Interviewer: What is the target, and where is the site?

Designer: It is a NUDIX domain-containing protein from Actinomycetes, possibly a single domain. The site spans helices, strands and loops, mixing hydrophobic and charged side chains. Every structure and outcome here is computed, not measured.

Interviewer: The target sequence is: MPVKHATASVYLFARIGGGWRLGMIEHPRLGGVLVPGGHVEADETPAEAAVRELREETGLTARFLAPPGCALPDGYPHRAVPPPWWTVEIPVRGDNHLAEPHVHVDHHYLAVADHPDRPVGPAEHPLHWVTAEELPGLETPLDVRVLGAELFGRIGALAERRR

The starting binder, a nanobody, is: EVQLVESGGGVVQPGGSLRLSCAASGFTFDDYAMSWVRQAPGKGPEWVSSILSDGSATLYADSVKGRFTISRDNSKNTLYLQMNSLRPEDTALYYCARDWDSRSSGDRRVSSQGTLVTVSS

This is the structural model for those sequences.
């Protein structure tokens, strides 16, 4: 059985100039333009990794959107961990964590930066706010182009939803 | 050695159709997403369409939606682009690419040399 590493990715949206944009980072080691994310470290949940990676890579905080049907009943005695919208297995030929082929179990989060112009700290990478029209032509992985396009069609309605 | 060899280009009148083919060798074809890209004279590359490794999903640029159809035959290691209702602005060098599936440090895009499509009356 292949080695499996937990990872997290954040599809970060913001309204800029009256339209939705997807936040993507330039990554010197990996190349191209990517959604924020990375490995889940010891002693953290995938949701905590998503928040940490977002902060480190972009300097931003964001409001993470809950997928439907995730609420626990009143009186449940443990703190809920925000669930991802999707969890997928990504085959990986090798990376800086393990040189051999292995699998990333990637947890996809959807988030909104209500204040994209007000970072709370320094960013490790340049951040680009990409339009729906730009996304298909970017040097970004196909999985990001596919899911990003789907989410562009849905984000307006999803961001308006309240509990 | 990874090789991508395309065919099917040519001259066609507006409103006509062409079918492009891309024969792949030197890698496991059904492990990779594939794309078509075009470059008009004097312009930069423009992404046209992509298809997942198993053919389960397709994507198209807005400029070609409803007119172009991407497909693949994994048993023949071949990628296709059916181009209908061609317009003069579709004139370009068309090439196929083995695409970049995910953010990992795996294989990056590899492209063919291209086949010319000219749409003129």
């Amino acid at each position: 059985m292949p080695v499996k590493h937990a990872t997290a990715s954040v599809y970060l949206f913001a309204r800029i100039g009256g339209g939705w944009r997807l936040g993507m980072i330039e990554h010197p080691r990996l190349g191209g333009v990517l959604v924020p994310g990375g490995h889940v470290e010891a002693d953290e949940t995938p949701a905590e990794a998503a928040v940490r990676e977002l902060r480190e890579e972009t300097g931003l905080t964001a409001r993470f959107l809950a997928p439907p049907g995730c609420a626990l009943p009143d009186g449940y005695p443990h703190r809920a961990v925000p669930p991802p919208w999707w969890t997928v297995e990504i085959p990986v030929r090798g990376d800086n964590h393990l040189a051999e082929p292995h699998v990333h179990v990637d947890h996809h989060y959807l988030a909104v930066a209500d204040h994209p112009d007000r970072p709370v700290g320094p960013a490790e990478h340049p951040l680009h706010w990409v339009t729906a029209e730009e996304l298909p032509g970017l040097e970004t992985p196909l999985d990001v182009r596919v899911l990003g396009a789907e989410l562009f069609g849905r984000i307006g309605a999803l961001a308006e939803r309240r509990r | 050695e990874v090789q991508l060899v395309e065919s099917g280009g040519g001259v066609v009148q507006p409103g006509g159709s062409l079918r492009l083919s891309c024969a792949a060798s030197g890698f496991t074809f059904d492990d990779y997403a594939m794309s078509w890209v075009r470059q008009a004279p004097g312009k930069g590359p423009e992404w046209v369409s992509s298809i997942l490794s198993d053919g389960s999903a397709t994507l198209y640029a807005d400029s070609v939606k409803g007119r172009f159809t991407i497909s693949r035959d994994n048993s023949k290691n071949t990628l296709y682009l059916q181009m209908n209702s061609l317009r003069p602005e579709d004139t370009a060098l068309y090439y196929c690419a083995r695409d970049w599936d995910s953010r990992s440090s795996g294989d990056r895009r590899v492209s063919s040399q291209g086949t010319l499509v000219t749409v003129s009356s």

Numbering runs sequentially along each chain, without an antibody scheme. What does D101E do?

Designer: The starting design has no reliable placement, so Asp101 has no assignable contacts. Predicted binding is improved, and the change stays. Glu101 forms a backbone-to-backbone hydrogen bond with target Asp143, though that doesn't explain why a longer side chain helps.

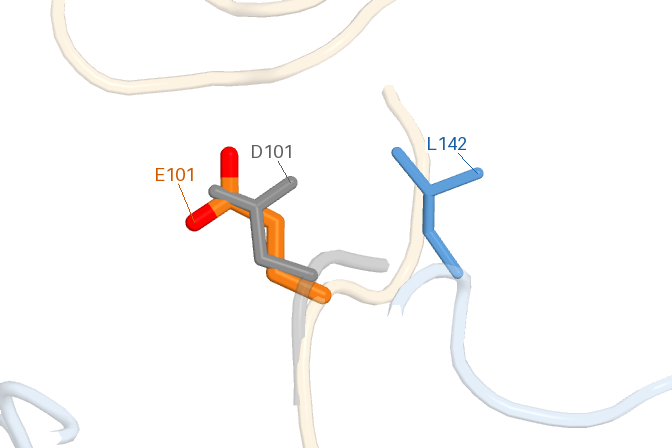
D101E near target Leu142, with the old side chain gray, the new one orange and target residues blue. The close-ups each come from a single predicted structure, whose polar contacts are dashed; the description keeps to bonds found in a majority of the models.

Interviewer: Binder Ser102 rests against target Ile90. What about S102G?

Designer: A large predicted loss against the best design so far, with no dependable pose. Glycine removes the side chain and may make the loop too flexible.

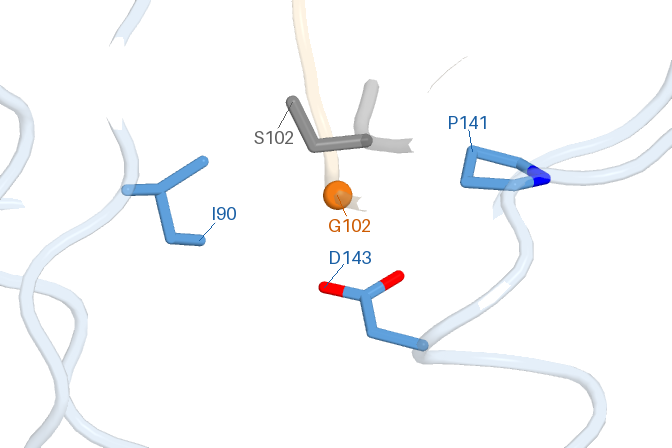
S102G with target Ile90, Pro141 and Asp143.

Interviewer: And R103Q?

Designer: Arg103 touches target Leu34 and hydrogen-bonds to the target backbone at Val35 and Gly37. Predicted binding is essentially unchanged, so arginine stays. Glutamine keeps the Leu34 and Val35 contacts and trades Gly37 for target Pro141, perhaps an even exchange.

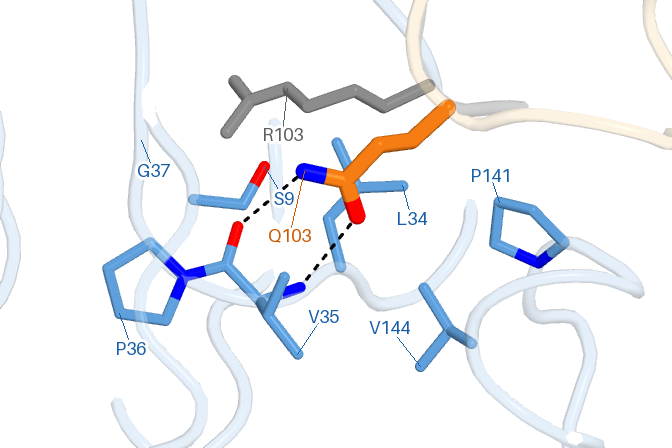
R103Q with target Leu34, Val35, Gly37 and Pro141.

Interviewer: How does D54N fare?

Designer: Asp54 makes no lasting target contact. The result is a predicted gain, carried forward. Asn54 makes none either, but binder Ala33 and Leu52 now meet target Leu142, and binder Trp47 meets target Gly137, while binder Arg103 and Ser104 give up contacts. Removing the charge may help indirectly.

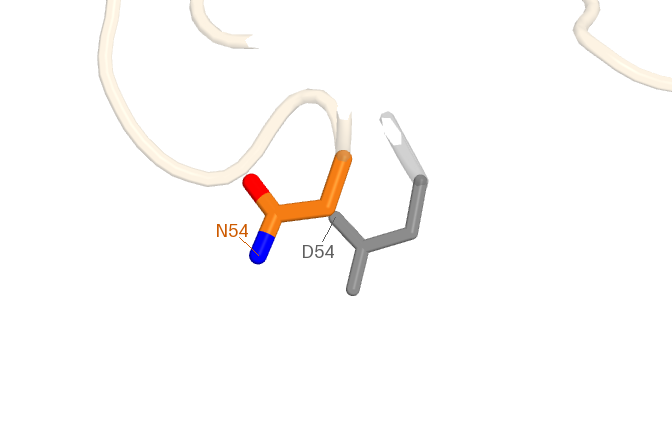
D54N, with no target residue close enough to draw.

Interviewer: What happens with S104H?

Designer: Ser104 only grazes target Val92 and Arg93. Predicted binding is reduced. Histidine lies against target Thr7, Ile90 and His104, hydrogen-bonding to the last, but contacts with target Gly137, Val146 and Leu142 are lost elsewhere. The ring may shift the binder away from them.

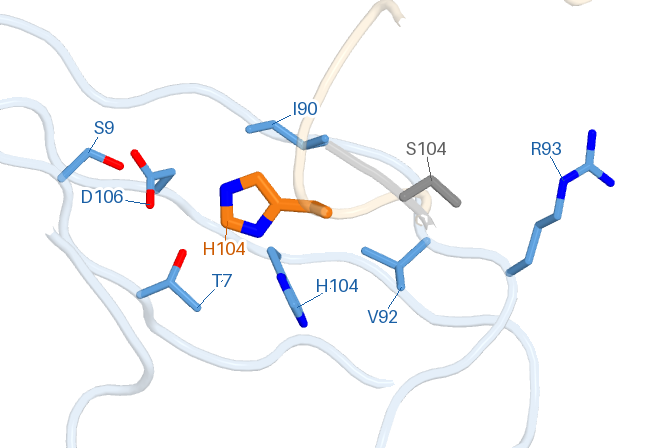
S104H with target Thr7, Ile90, Val92, Arg93 and His104.

Interviewer: Binder Asp99 forms a salt bridge with target Arg145. What does D99S give?

Designer: Predicted binding falls sharply, and the binder has no convincing placement. Neutral serine cannot replace that charge pair, which probably anchors the interface.

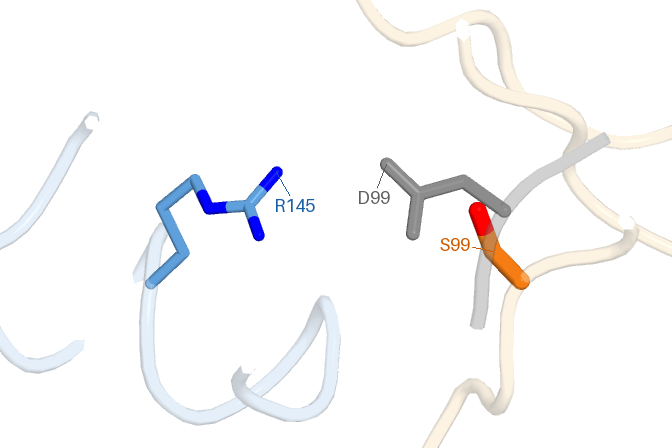
D99S with target Arg145.

Interviewer: And A57D, where the alanine sits against target Val146?

Designer: That brings a large predicted loss. Asp57 finds no stable partner, and other binder residues lose packing against target Leu142 and Gly137. A charge is probably costly beside this hydrophobic surface.

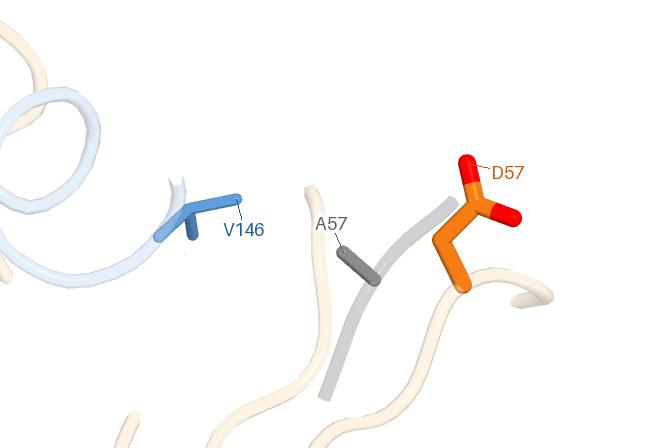
A57D with target Val146.

Interviewer: What about A57W together with R108F?

Designer: Ala57 touches target Val146, and Arg108 forms a salt bridge with target Glu139. Predicted binding is greatly reduced, leaving no trustworthy pose. Crowding by tryptophan or the missing charge could be responsible; this candidate cannot separate them.

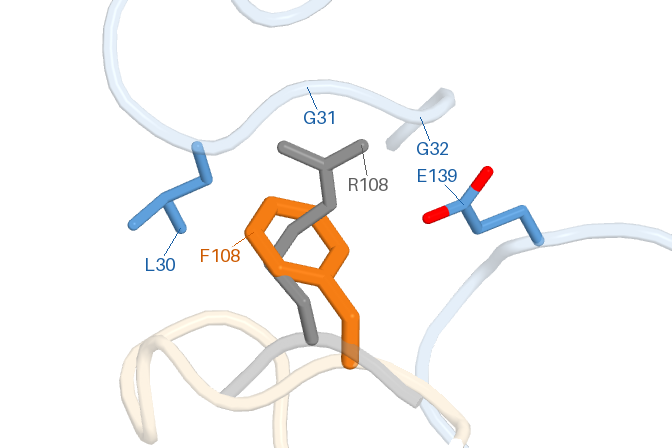
R108F with target Leu30, Gly31, Gly32 and Glu139.

Interviewer: How about S102T?

Designer: In the best design so far, Ser102 just brushes target Ile90, Pro91, Pro141 and Asp143. This is a predicted gain, and it is kept. Thr102 settles against Ile90, plausibly through its extra methyl group, and binder Arg109 gains a salt bridge with target Glu139.

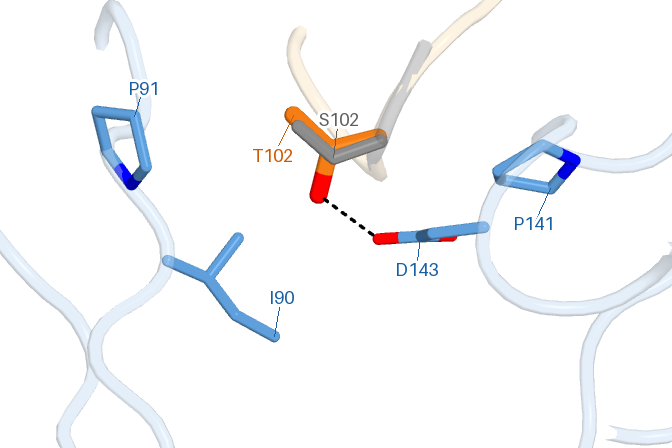
S102T with target Ile90, Pro91, Pro141 and Asp143.

Interviewer: What does S104H do in this background?

Designer: Ser104 now hydrogen-bonds to the backbone of target Arg93. The predicted loss is large. Histidine reaches target Thr7, Ile90, Val92, His104 and Asp106, but binder Ala57 leaves target Val146, and binder Leu59 leaves target Pro136. Local contacts again seem to come at the expense of packing on the helices.

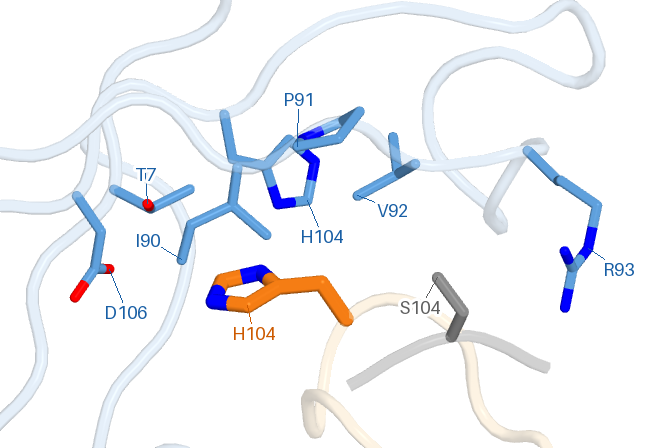
S104H with target Thr7, Ile90, Val92, Arg93, His104 and Asp106.

Interviewer: And E101Y with T102Y?

Designer: Glu101 makes backbone hydrogen bonds with target Leu142 and Asp143, while Thr102 touches target Ile90. Predicted binding drops steeply, and no reliable pose emerges. Neighboring aromatic rings may overcrowd the loop, though neither can be blamed alone.

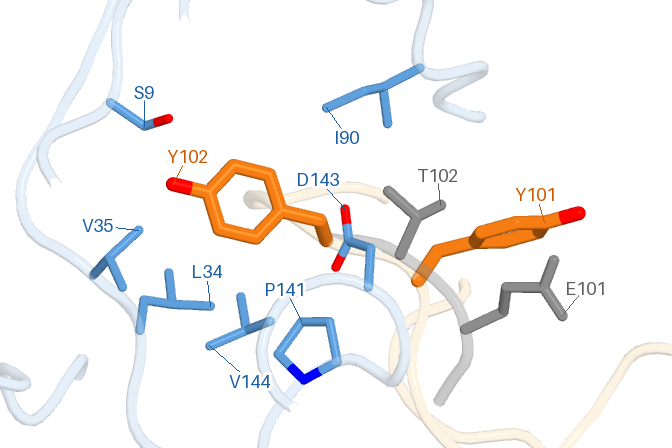
E101Y and T102Y with target Leu34, Ile90, Pro141 and Asp143.

Interviewer: What of D99S, now that the binder carries Thr102?

Designer: Asp99 still pairs with target Arg145. Once more there is a large predicted loss and no settled placement, strengthening the inference that this salt bridge matters.

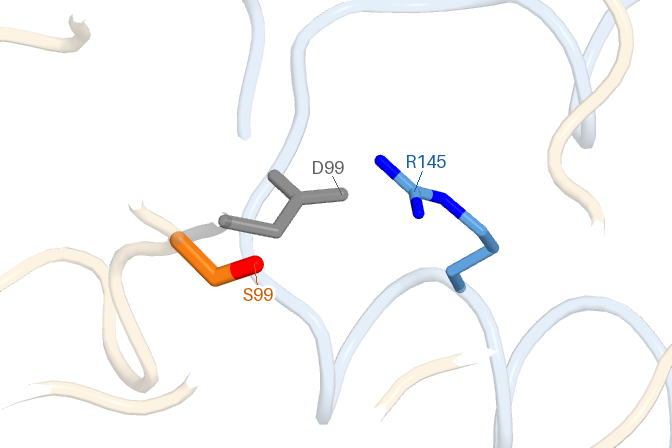
D99S beside target Arg145.

Interviewer: How does T102S combined with S105L do?

Designer: Thr102 lies against target Ile90, and Ser105 skims target Arg29, Leu30 and Gly94. Predicted binding is improved, and both are kept. Ser102 resumes its light contacts, while Leu105 only brushes target Leu30, Arg93 and Gly94. This candidate differs from the earlier D54N candidate solely by Leu105, so leucine likely earns the credit, although its faint contacts don't explain why.

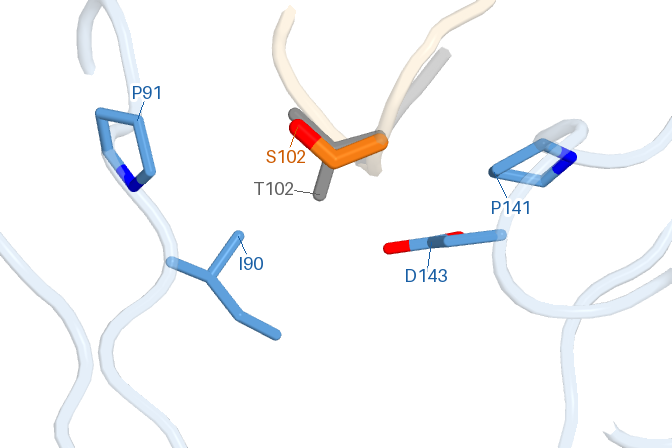
T102S with target Ile90, Pro91, Pro141 and Asp143.

Interviewer: Binder Tyr32 leans on target Arg93. What follows from Y32W?

Designer: A large predicted loss. Tryptophan still touches Arg93, and binder Leu105 even gains packing against target Arg29 and Gly94, so the contacts leave this result unexplained.

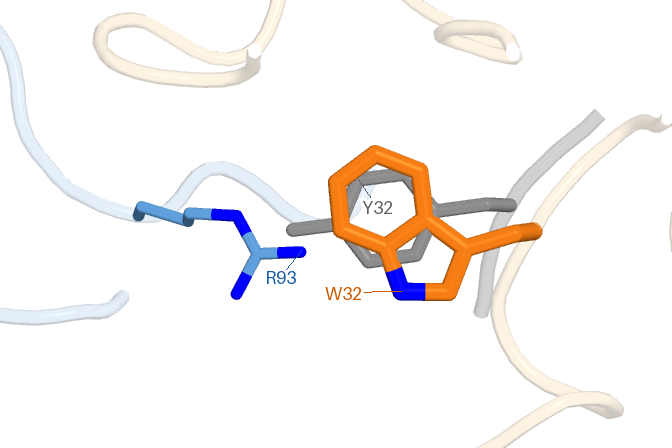
Y32W with target Arg93.

Interviewer: And L59K?

Designer: Leu59 nestles against target Pro136, Arg145 and Val146. Predicted binding is much reduced, with no credible pose. Lysine probably spoils the hydrophobic packing while bringing a like charge near Arg145.

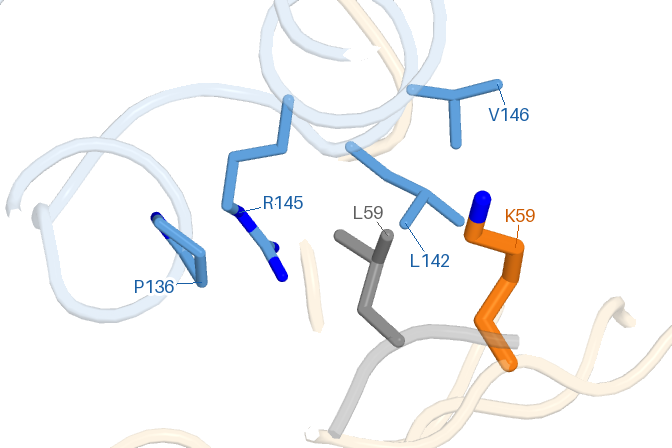
L59K with target Pro136, Leu142, Arg145 and Val146.

Interviewer: Which design is best overall?

Designer: The one carrying D54N, D101E and S105L, with position 102 back to serine. Its predicted binding is greatly improved over the start, and its interface is confidently modelled. Its sequence is: EVQLVESGGGVVQPGGSLRLSCAASGFTFDDYAMSWVRQAPGKGPEWVSSILSNGSATLYADSVKGRFTISRDNSKNTLYLQMNSLRPEDTALYYCARDWESRSLGDRRVSSQGTLVTVSS

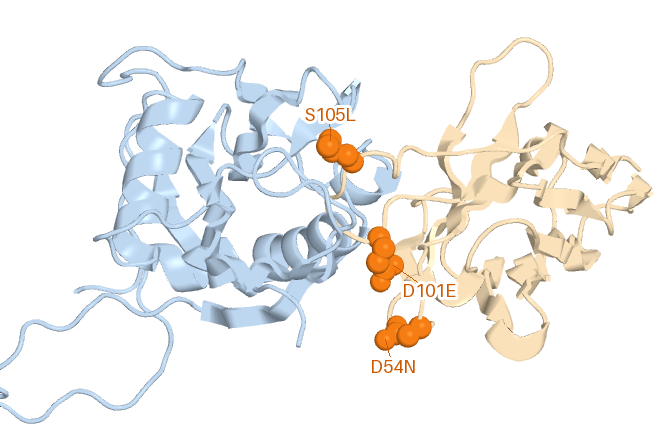
The final complex, with the target pale blue, the binder pale orange and side chains differing from the start as orange spheres.

Interviewer: So what does this target want from a binder?

Designer: The predictions favor hydrophobic cover on its helices: binder Ala33 and Leu52 on target Leu142, binder Trp47 and Leu59 on target Pro136, and binder Ala57 on target Val146. Binder Trp100 lies against target Leu30, Leu34 and Pro141, and with Glu101 it hydrogen-bonds to the target backbone at Leu142 and Asp143.

They also favor complementary charges, most clearly binder Asp99 with target Arg145. Binder Arg103, Asp107 and Arg109 pair with target Asp106, Arg93 and Glu139 respectively, although glutamine is tolerated at 103 in an earlier background.

Elsewhere on the binder, they prefer tyrosine at 32, asparagine at 54, glutamate at 101, serine or threonine at 102, serine at 104 and leucine at 105. They disfavor aspartate at 57, lysine at 59, glycine at 102, histidine at 104, tryptophan at 32 and both paired aromatic changes. Extra local contacts appear to be worth little when packing on the helices is lost.